Changing a minibinder against a Catenuloplanes anti-anti-sigma factor

The target is an anti-anti-sigma factor from Catenuloplanes, or possibly one domain of it.

Target sequence: MKSEDGEGTIRLSISGDVDNDVAPALTDIIANAADQPGTGPIVVDLDRVSALTAAGIRALLEGRAAAERCDRPYRIVNVHDETAGHALRVSGLADIAEPVTVVHQRR

Starting binder: QRIEVFYNPDNYYLFRYGNNYVVLFRDGRIEIRIGKIIISYEFDDDSNSPSFEIRRLFVEKAKKILLSFLKRRRAQ

In silico complex, binder last:
């Protein structure tokens, strides 16, 4: 019972251009989130991302590896086809990358 | 540019260097700007959410990540 401390979801909402300059820092930021106490999912929200380079994709893949090492589910959400969707599919993240949807959910 | 650390009534932690920053807001949210991106951390409002003290430790590590980014840019 005591092992369930801090089990909530951590959502990382990214805005802007994920280019080669920031990509290594993005990896570290995701890894830091995964290292938080708890077993809830790490959710990376790309809704406001305007560009995602190959290095940015790599950072998301490394973020997945970091979450897996911490035994935490990892989701990428609100992926727009015109910015990131195609790149994520060809890079092997399609199974955990969710497109932008208009969904009426209880929050 | 120089490294500045500020506290003010609108947040519990602010580390800023030029246009780059790490902030912990009074409501517990964390925001980081590194170069061209802003990253906002949001936690579920439930009993499993990280405590405020744990969030403070998280922002200290985020500050180190920001400093590492700035060091790489200076080496260019």
């Amino acid at each position: 019972m005591k092992s369930e401390d801090g089990e909530g979801t951590i959502r990382l909402s990214i805005s802007g251009d994920v280019d080669n300059d920031v990509a290594p820092a993005l990896t570290d930021i995701i890894a830091n989130a995964a290292d938080q106490p708890g077993t809830g999912p790490i959710v990376v929200d790309l809704d406001r991302v305007s560009a995602l380079t190959a290095a940015g994709i790599r950072a998301l893949l490394e973020g997945r590896a970091a979450a897996e090492r911490c035994d935490r589910p990892y989701r990428i959400v609100n992926v727009h086809d015109e910015t990131a969707g195609h790149a994520l599919r060809v890079s092997g993240l399609a199974d955990i990358a969710e497109p932008v949807t208009v969904v009426h959910q209880r929050r | 540019q120089r490294i500045e650390v500020f506290y003010n009534p609108d947040n519990y932690y602010l580390f800023r260097y030029g246009n780059n920053y790490v902030v912990l807001f009074r409501d517990g949210r964390i925001e980081i700007r590194i170069g061209k991106i802003i990253i906002s951390y949001e936690f579920d409002d439930d009993s499993n959410s990280p405590s405020f003290e744990i969030r403070r430790l998280f922002v200290e590590k985020a500050k180190k990540i920001l400093l590492s980014f700035l060091k790489r840019r200076r080496a260019q």

Plausible as they may look, all the structures and binding effects here are computed predictions, not measurements.

The first variant is I32Y+R72L. Binder Ile32 only grazes target Ile29, and binder Arg72 brushes target Pro24 and Ala25. Predicted affinity turns out much lower. Tyr32 settles against target Ile29, but binder Ile34 loses target Ala25 and Ile29, and Leu72 finds no lasting partner. The larger ring may crowd its neighbor, though either change could be responsible.

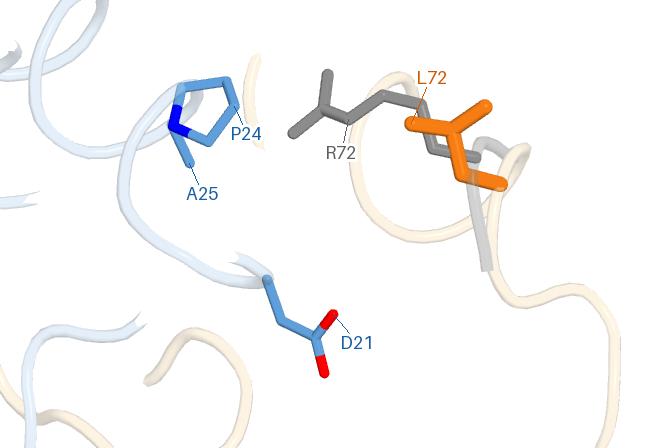
R72L near target Asp21, Pro24 and Ala25, with the old side chain gray, the new one orange and target residues blue. The close-ups each come from a single predicted structure, whose polar contacts are dashed; the text goes by what most predictions agree on, which may be fewer bonds.

In E42D+F43M+F69L, binder Glu42 starts out backbone-paired with target Arg11 and resting against it, Phe43 lies on target Ile10, and Phe69 covers target Asp21 and Val22. The changes make the binder a poorer partner in the model. Asp42 keeps only the backbone bond, Met43 still reaches Ile10, and Leu69 scarcely meets the target. The shorter side chains at 42 and 69 probably bury too little surface.

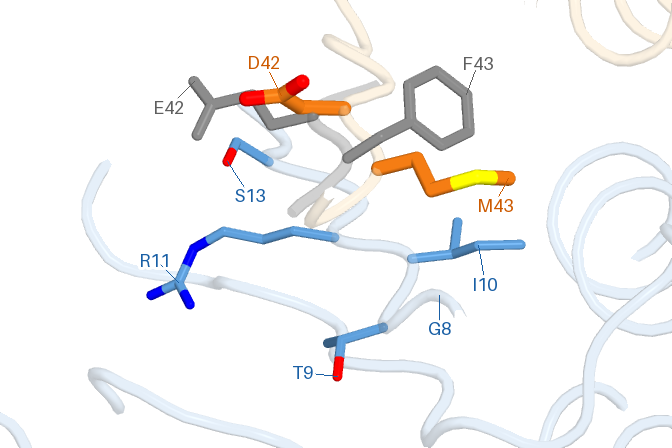
E42D and F43M beside target Thr9, Ile10 and Arg11.

F43E+K61S replaces the binder ring on target Ile10 and a lysine that touches target Asn32 and forms a salt bridge with Asp35. The computed affinity roughly equals that of the parent sequence, still the starting binder. Glu43 stays on Ile10, while Ser61 gives up the bridge, so neither ring nor bridge looks essential.

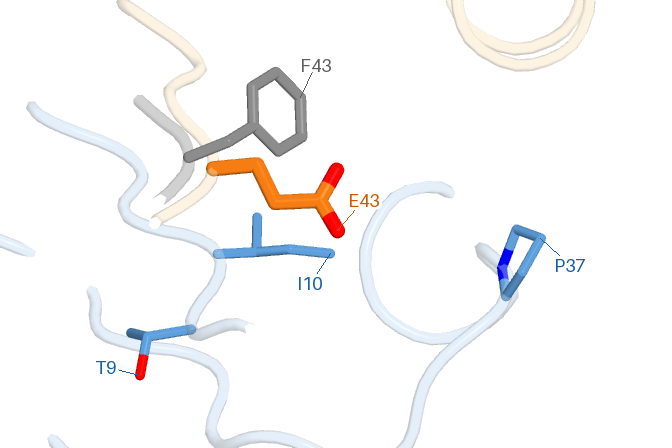
F43E with target Thr9, Ile10 and Pro37.

Next is Y41Q+I54Q+I65V. Binder Tyr41 contacts target Leu12 and Ile29, hydrogen bonding to the latter's backbone. Binder Ile54 rests on target Pro37, and Ile65 on target Ala25, Asp28 and Ile29. Applied to the parent sequence, the changes are predicted to favor binding, and all three are carried forward. Gln54 and Val65 keep the old partners, while Gln41 lies on target Ile10 and Leu12 and hydrogen bonds to Gln36. A flexible side chain may suit this partly polar spot, but no change is isolated.

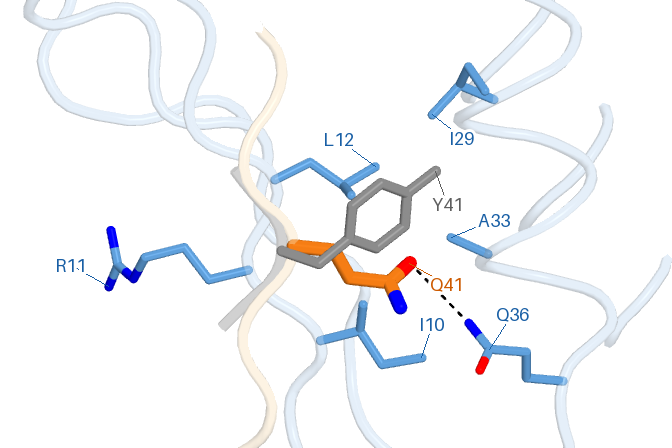
Y41Q among target Ile10, Leu12, Ile29 and Gln36.

K36Y+I37Q+I38Y alters binder Lys36, salt-bridged to target Asp19, Ile37, which covers target Gly16, Asp17, Val18 and Val22, and Ile38, backbone-paired with target Ser15. Carrying these, the binder forms a far weaker modelled interaction than the new parent sequence. Tyr38 keeps the pairing, but Tyr36 has no stable contact and Gln37 retains only Asp17 and Val22. Losing the bridge and a strand-favoring isoleucine at 38 may loosen this end.

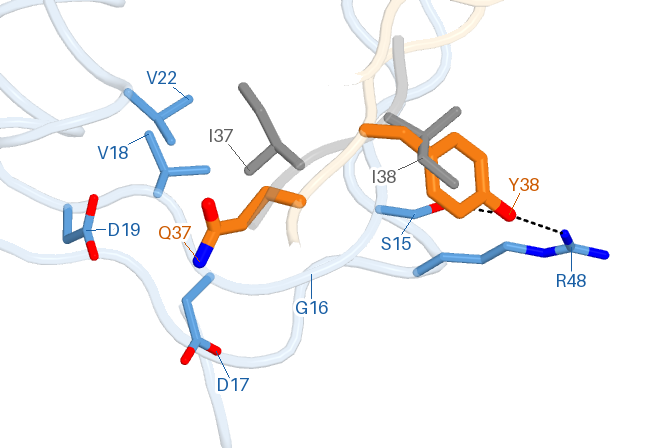
I37Q and I38Y along target Ser15 to Asp19 and Val22.

I37L+I38V+Q54N exchanges the same two isoleucines and shortens the binder glutamine on target Pro37. Predicted affinity is essentially unchanged. Leu37 shifts toward target Val22 and Leu26, and Val38 and Asn54 keep the old contacts. Valine, branched like isoleucine, presumably supports the strand equally well.

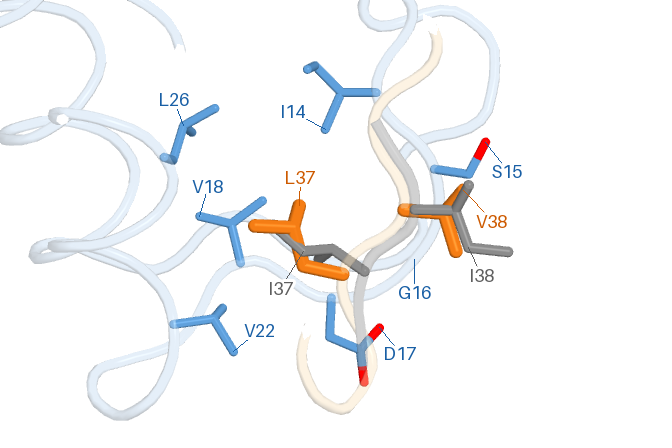
I37L and I38V near target Ser15, Val22 and Leu26.

I38N+V65Y changes the binder residue paired with target Ser15 and the valine over target Ala25, Asp28 and Ile29. The model has this variant binding much worse. Asn38 keeps the backbone bond, while Tyr65 leaves Ala25 and reaches target Asn32. Tyrosine may be too bulky between the helices, and asparagine generally makes poor strands.

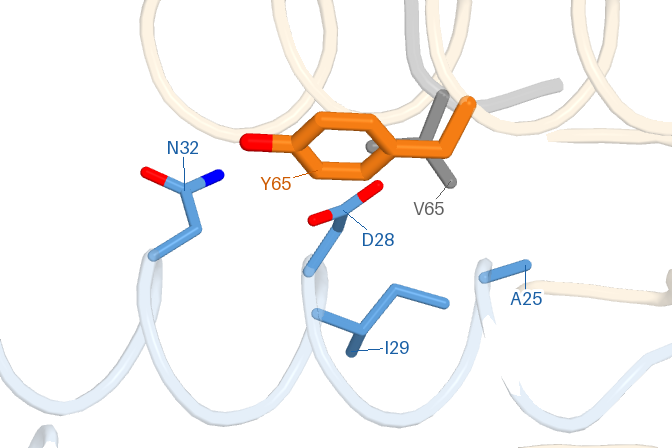
V65Y against target Ala25, Asp28, Ile29 and Asn32.

In D44E+F69Y, binder Asp44 is initially backbone-paired with target Thr9, and Phe69 rests on target Asp21. The expected affinity is about level with the parent's. Glu44 adds a salt bridge to target Arg11, and Tyr69 a hydrogen bond to Asp21. These bonds may merely replace ones made with water.

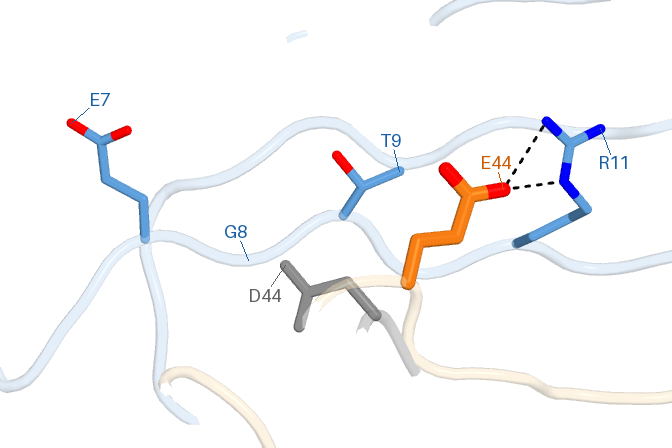
D44E beside target Thr9 and Arg11.

I37D+Q41V+N48I replaces the binder isoleucine over target Gly16 to Val18 and Val22, the glutamine bonded to target Gln36, and an asparagine touching target Glu7. The set is about neutral for predicted binding. Asp37 hydrogen bonds to the backbone of target Asp17, perhaps offsetting the like charge of nearby Asp19. Val41 keeps only target Leu12, and Ile48 touches target Glu7 and Gly8. The bond to Gln36 seems dispensable.

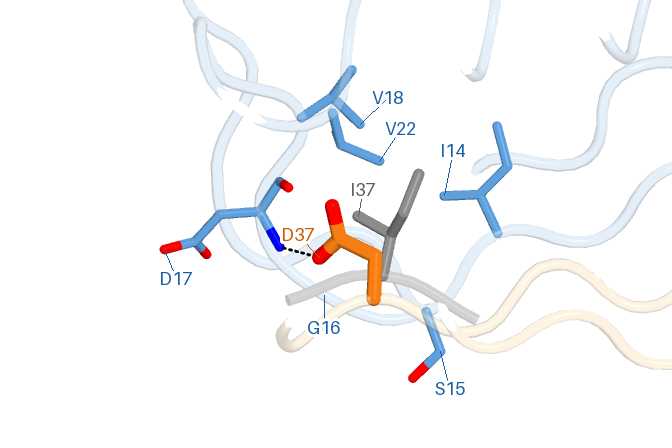
I37D near target Gly16, Asp17, Val18 and Val22.

I37N+I39N+S40F changes binder Ile37 again, along with Ile39, set against target Leu12, Leu26 and Ile29, and Ser40, backbone-paired with target Ser13. The predicted interaction is far weaker than the parent's. No reliable binding pose emerges, so new contacts cannot be read. Since 37 has accepted a polar residue, I suspect the lost hydrophobic anchor at 39 or the bulk at 40.

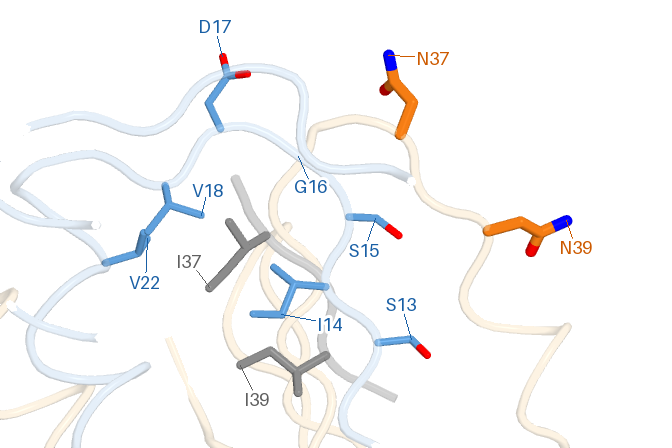
I37N and I39N, overlaid on the parent's pose, beside target Ser13 to Val18 and Val22.

D44L+F69R revisits the binder residues facing target Thr9 and Asp21. Computed affinity comes out lower. Leu44 keeps the backbone bond and touches target Thr9 and Arg11, while Arg69 forms a salt bridge with Asp21. That bridge may be a poor substitute for a ring's flat surface.

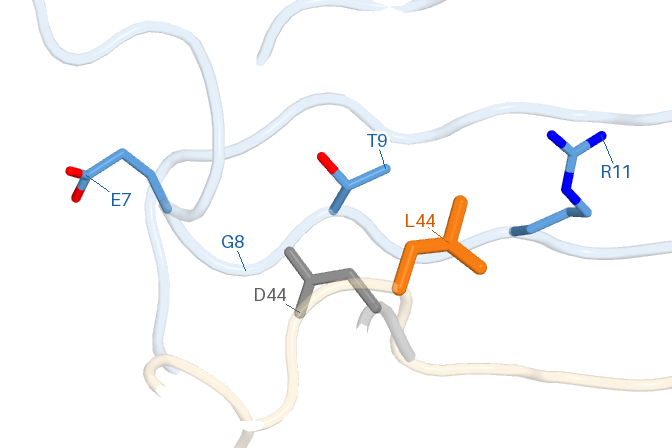
D44L beside target Thr9 and Arg11.

I34V+Q41K trims the binder isoleucine on target Ala25 and replaces the glutamine contacting target Ile10, Leu12 and Gln36. The binder is predicted to bind much as before. Both new residues keep those partners, lysine apparently supplying the same combination of aliphatic stem and hydrogen-bonding tip.

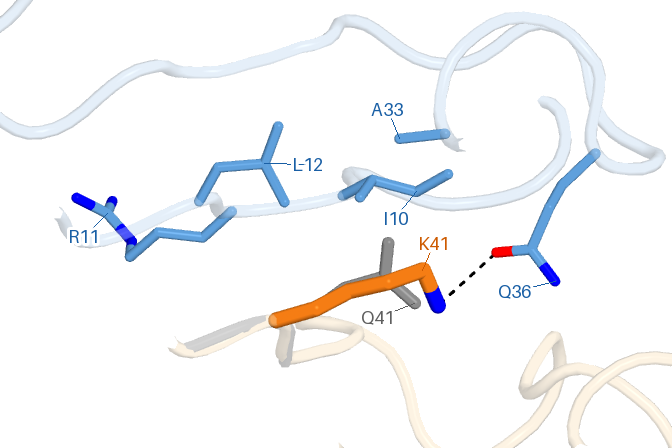
Q41K among target Ile10, Leu12 and Gln36.

I39N+Q41E+E42A takes out the binder isoleucine on target Leu12, Leu26 and Ile29, that same glutamine, and the glutamate paired with target Arg11. The modelled affinity trails the parent's by a wide margin. The binder cannot be placed with confidence. Asn39 now appears in both such failures, suggesting that this greasy patch rejects an amide, though it is never tested alone.

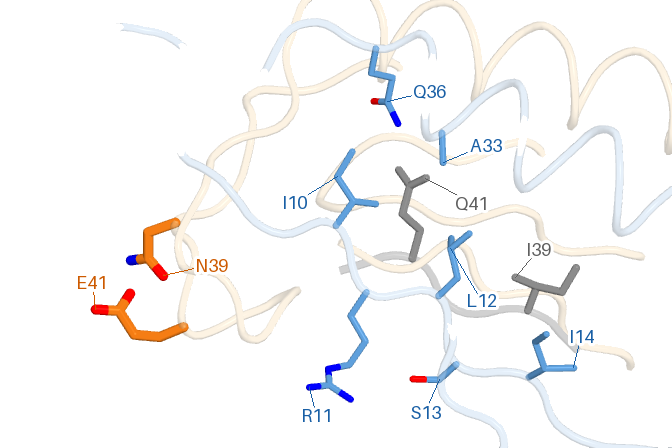
I39N and Q41E, overlaid on the parent's pose, near target Ile10 to Ile14 and Gln36.

I37D+S40D+F58Y involves binder Ile37 over target Val18 and Val22, Ser40 opposite target Ser13, and Phe58 on target Asn32, Ala33 and Gln36. Together the changes strongly disfavor predicted binding. Again there is no trustworthy pose. Asp37 was tolerated earlier, which points toward an aspartate unsettling the strand at 40 or the added hydroxyl at 58.

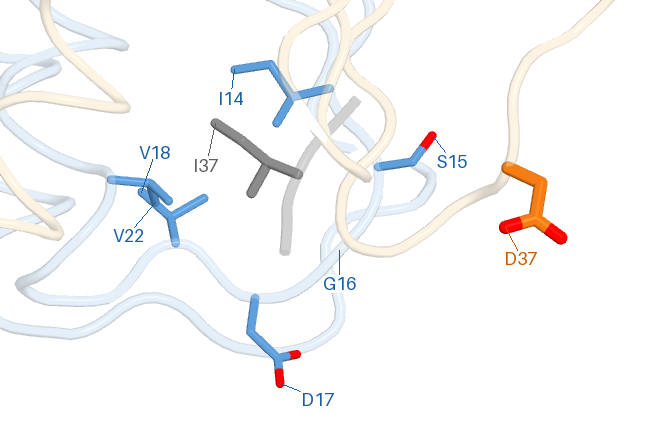
I37D, overlaid on the parent's pose, near target Gly16 to Val18 and Val22.

D44H+D46S+F69Y changes the binder residues on target Thr9 and Asp21, plus Asp46, which has no persistent partner. The modelled interaction approximately matches the parent's. His44 keeps the pairing and touches target Arg11, Ser46 stays free, and Tyr69 again bonds to Asp21. Tyrosine looks interchangeable with phenylalanine here.

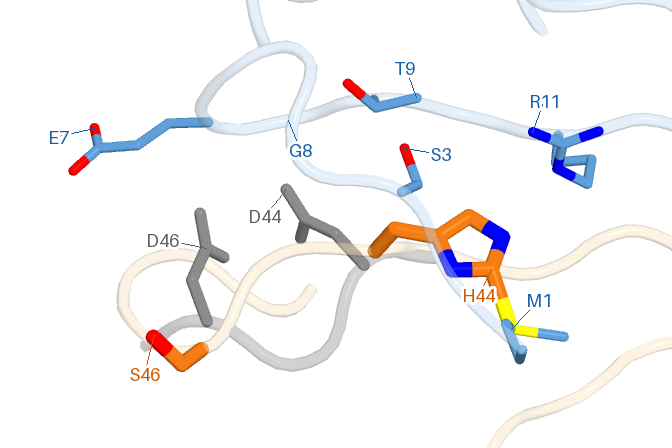
D44H and D46S near target Glu7, Gly8, Thr9 and Arg11.

F43V+D44S shrinks the binder ring on target Ile10 and the aspartate paired with target Thr9. Predicted affinity turns out higher, and this becomes the parent sequence. Val43 still meets Ile10, and Ser44 adds hydrogen bonds to the backbone of target Gly8 and Thr9. The hydroxyl may fasten the end of the strand while valine favors its extended shape, but their shares cannot be separated.

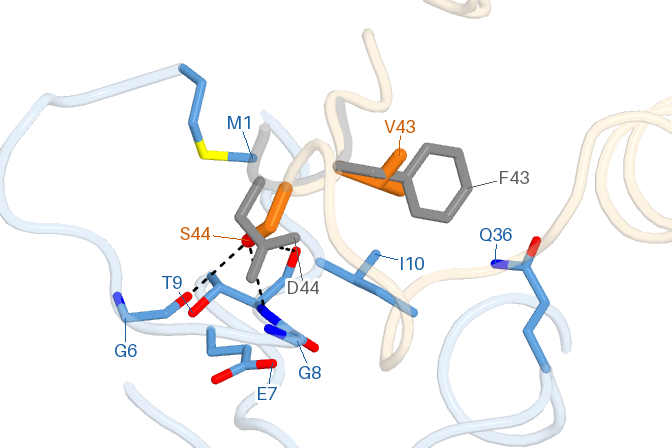
F43V and D44S along target Gly8, Thr9 and Ile10.

S44G+K61L+R72F removes that hydroxyl, the binder lysine bridging to target Asp35, and the arginine skimming target Asp21, Pro24 and Ala25. The changes make the binder bind worse in the model. Gly44 keeps only the backbone pairing, Leu61 touches target Ile29 and Asn32, and Phe72 meets target Asn20 and Asp21. Because the bridge seemed expendable earlier, the lost serine bonds and glycine's flexibility are likelier causes, as is the change at 72.

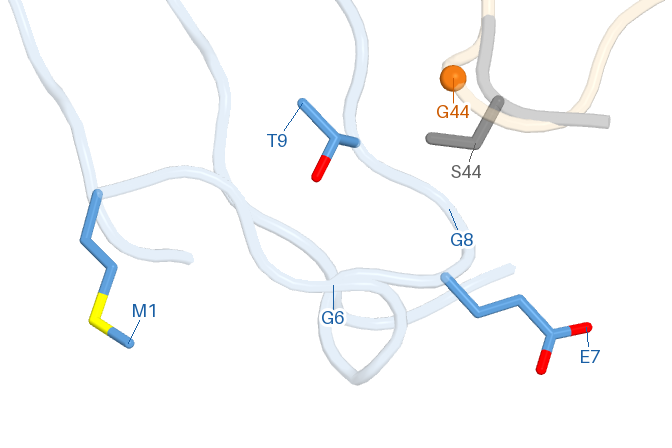
S44G beside target Gly8 and Thr9.

Q41I+F69H+R72Q replaces the binder glutamine on target Ile10, Leu12 and Gln36, the ring on target Asp21 and Val22, and the loosely engaged Arg72. The expected affinity falls below the parent's. Ile41 keeps only Leu12, His69 retains both partners and bonds to the Asp21 backbone, and Gln72 makes no steady contact. Valine was tolerated at 41, so the smaller, more polar ring may matter more. Every variant replacing Arg72 also loses ground, which its sparse contacts do not explain.

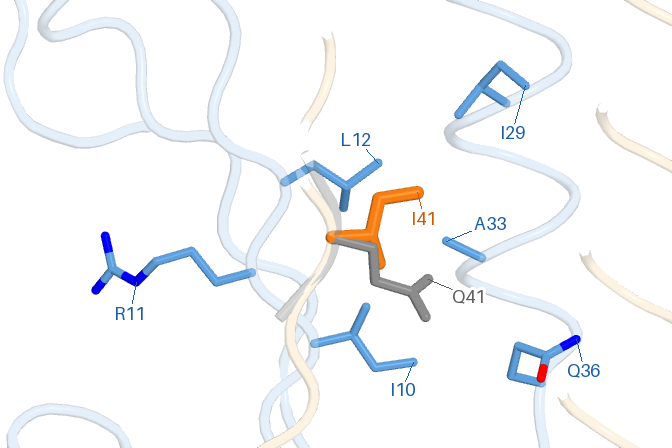
Q41I among target Ile10, Leu12 and Gln36.

R55M+F58W changes binder Arg55, which just reaches target Gln36, and Phe58, seated on target Asn32, Ala33 and Gln36. The pair is predicted to disfavor binding. Met55 makes no lasting contact, and Trp58 hydrogen bonds to Gln36 but leaves Asn32 and Ala33. Binder Ile39 and Val43 also lose contacts, suggesting that the larger ring shifts the fit.

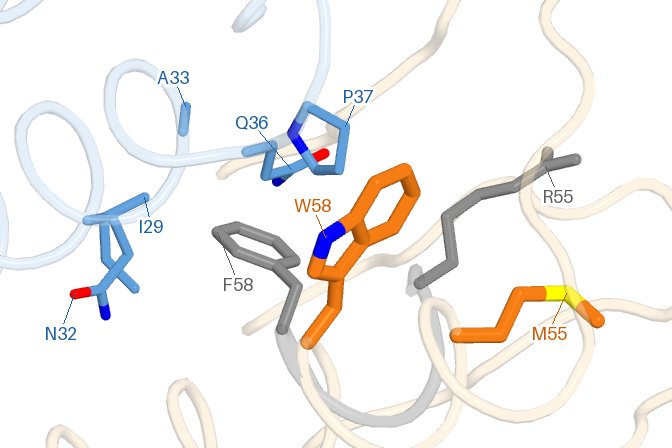
R55M and F58W near target Asn32, Ala33, Gln36 and Pro37.

The best design overall carries Y41Q+F43V+D44S+I54Q+I65V, and is predicted to bind better than the starting binder, with a confidently modelled interface.

Final binder: QRIEVFYNPDNYYLFRYGNNYVVLFRDGRIEIRIGKIIISQEVSDDSNSPSFEQRRLFVEKAKKVLLSFLKRRRAQ

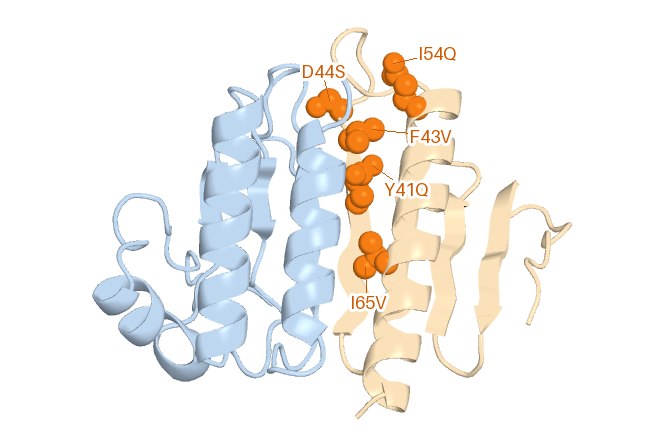
The final complex, with the target pale blue, the binder pale orange and side chains that differ from the start as orange spheres.

The predictions favor a binder strand whose positions 38, 40, 42 and 44 pair with the backbone of target Ser15, Ser13, Arg11 and Thr9. They prefer isoleucine or valine at 38, serine at 40, and a hydrophobic anchor at 39 against target Leu12, Leu26 and Ile29. Valine at 43 with serine at 44 suits the strand's end, and Lys36 complements target Asp19 at the other. Position 41 accepts glutamine, lysine or valine, and 37 is also fairly forgiving.

On the binder helix, the models favor phenylalanine at 58 over target Asn32, Ala33 and Gln36, a compact aliphatic residue at 65 over target Ala25, Asp28 and Ile29, phenylalanine or tyrosine at 69 beside target Asp21 and Val22, and keeping Arg72. Since changes came in groups, the warnings are inferences: avoid a polar residue at 39, bulk or charge at 40, glycine at 44, and larger side chains at 32, 58 or 65. Added salt bridges at the edges bring no evident predicted gain.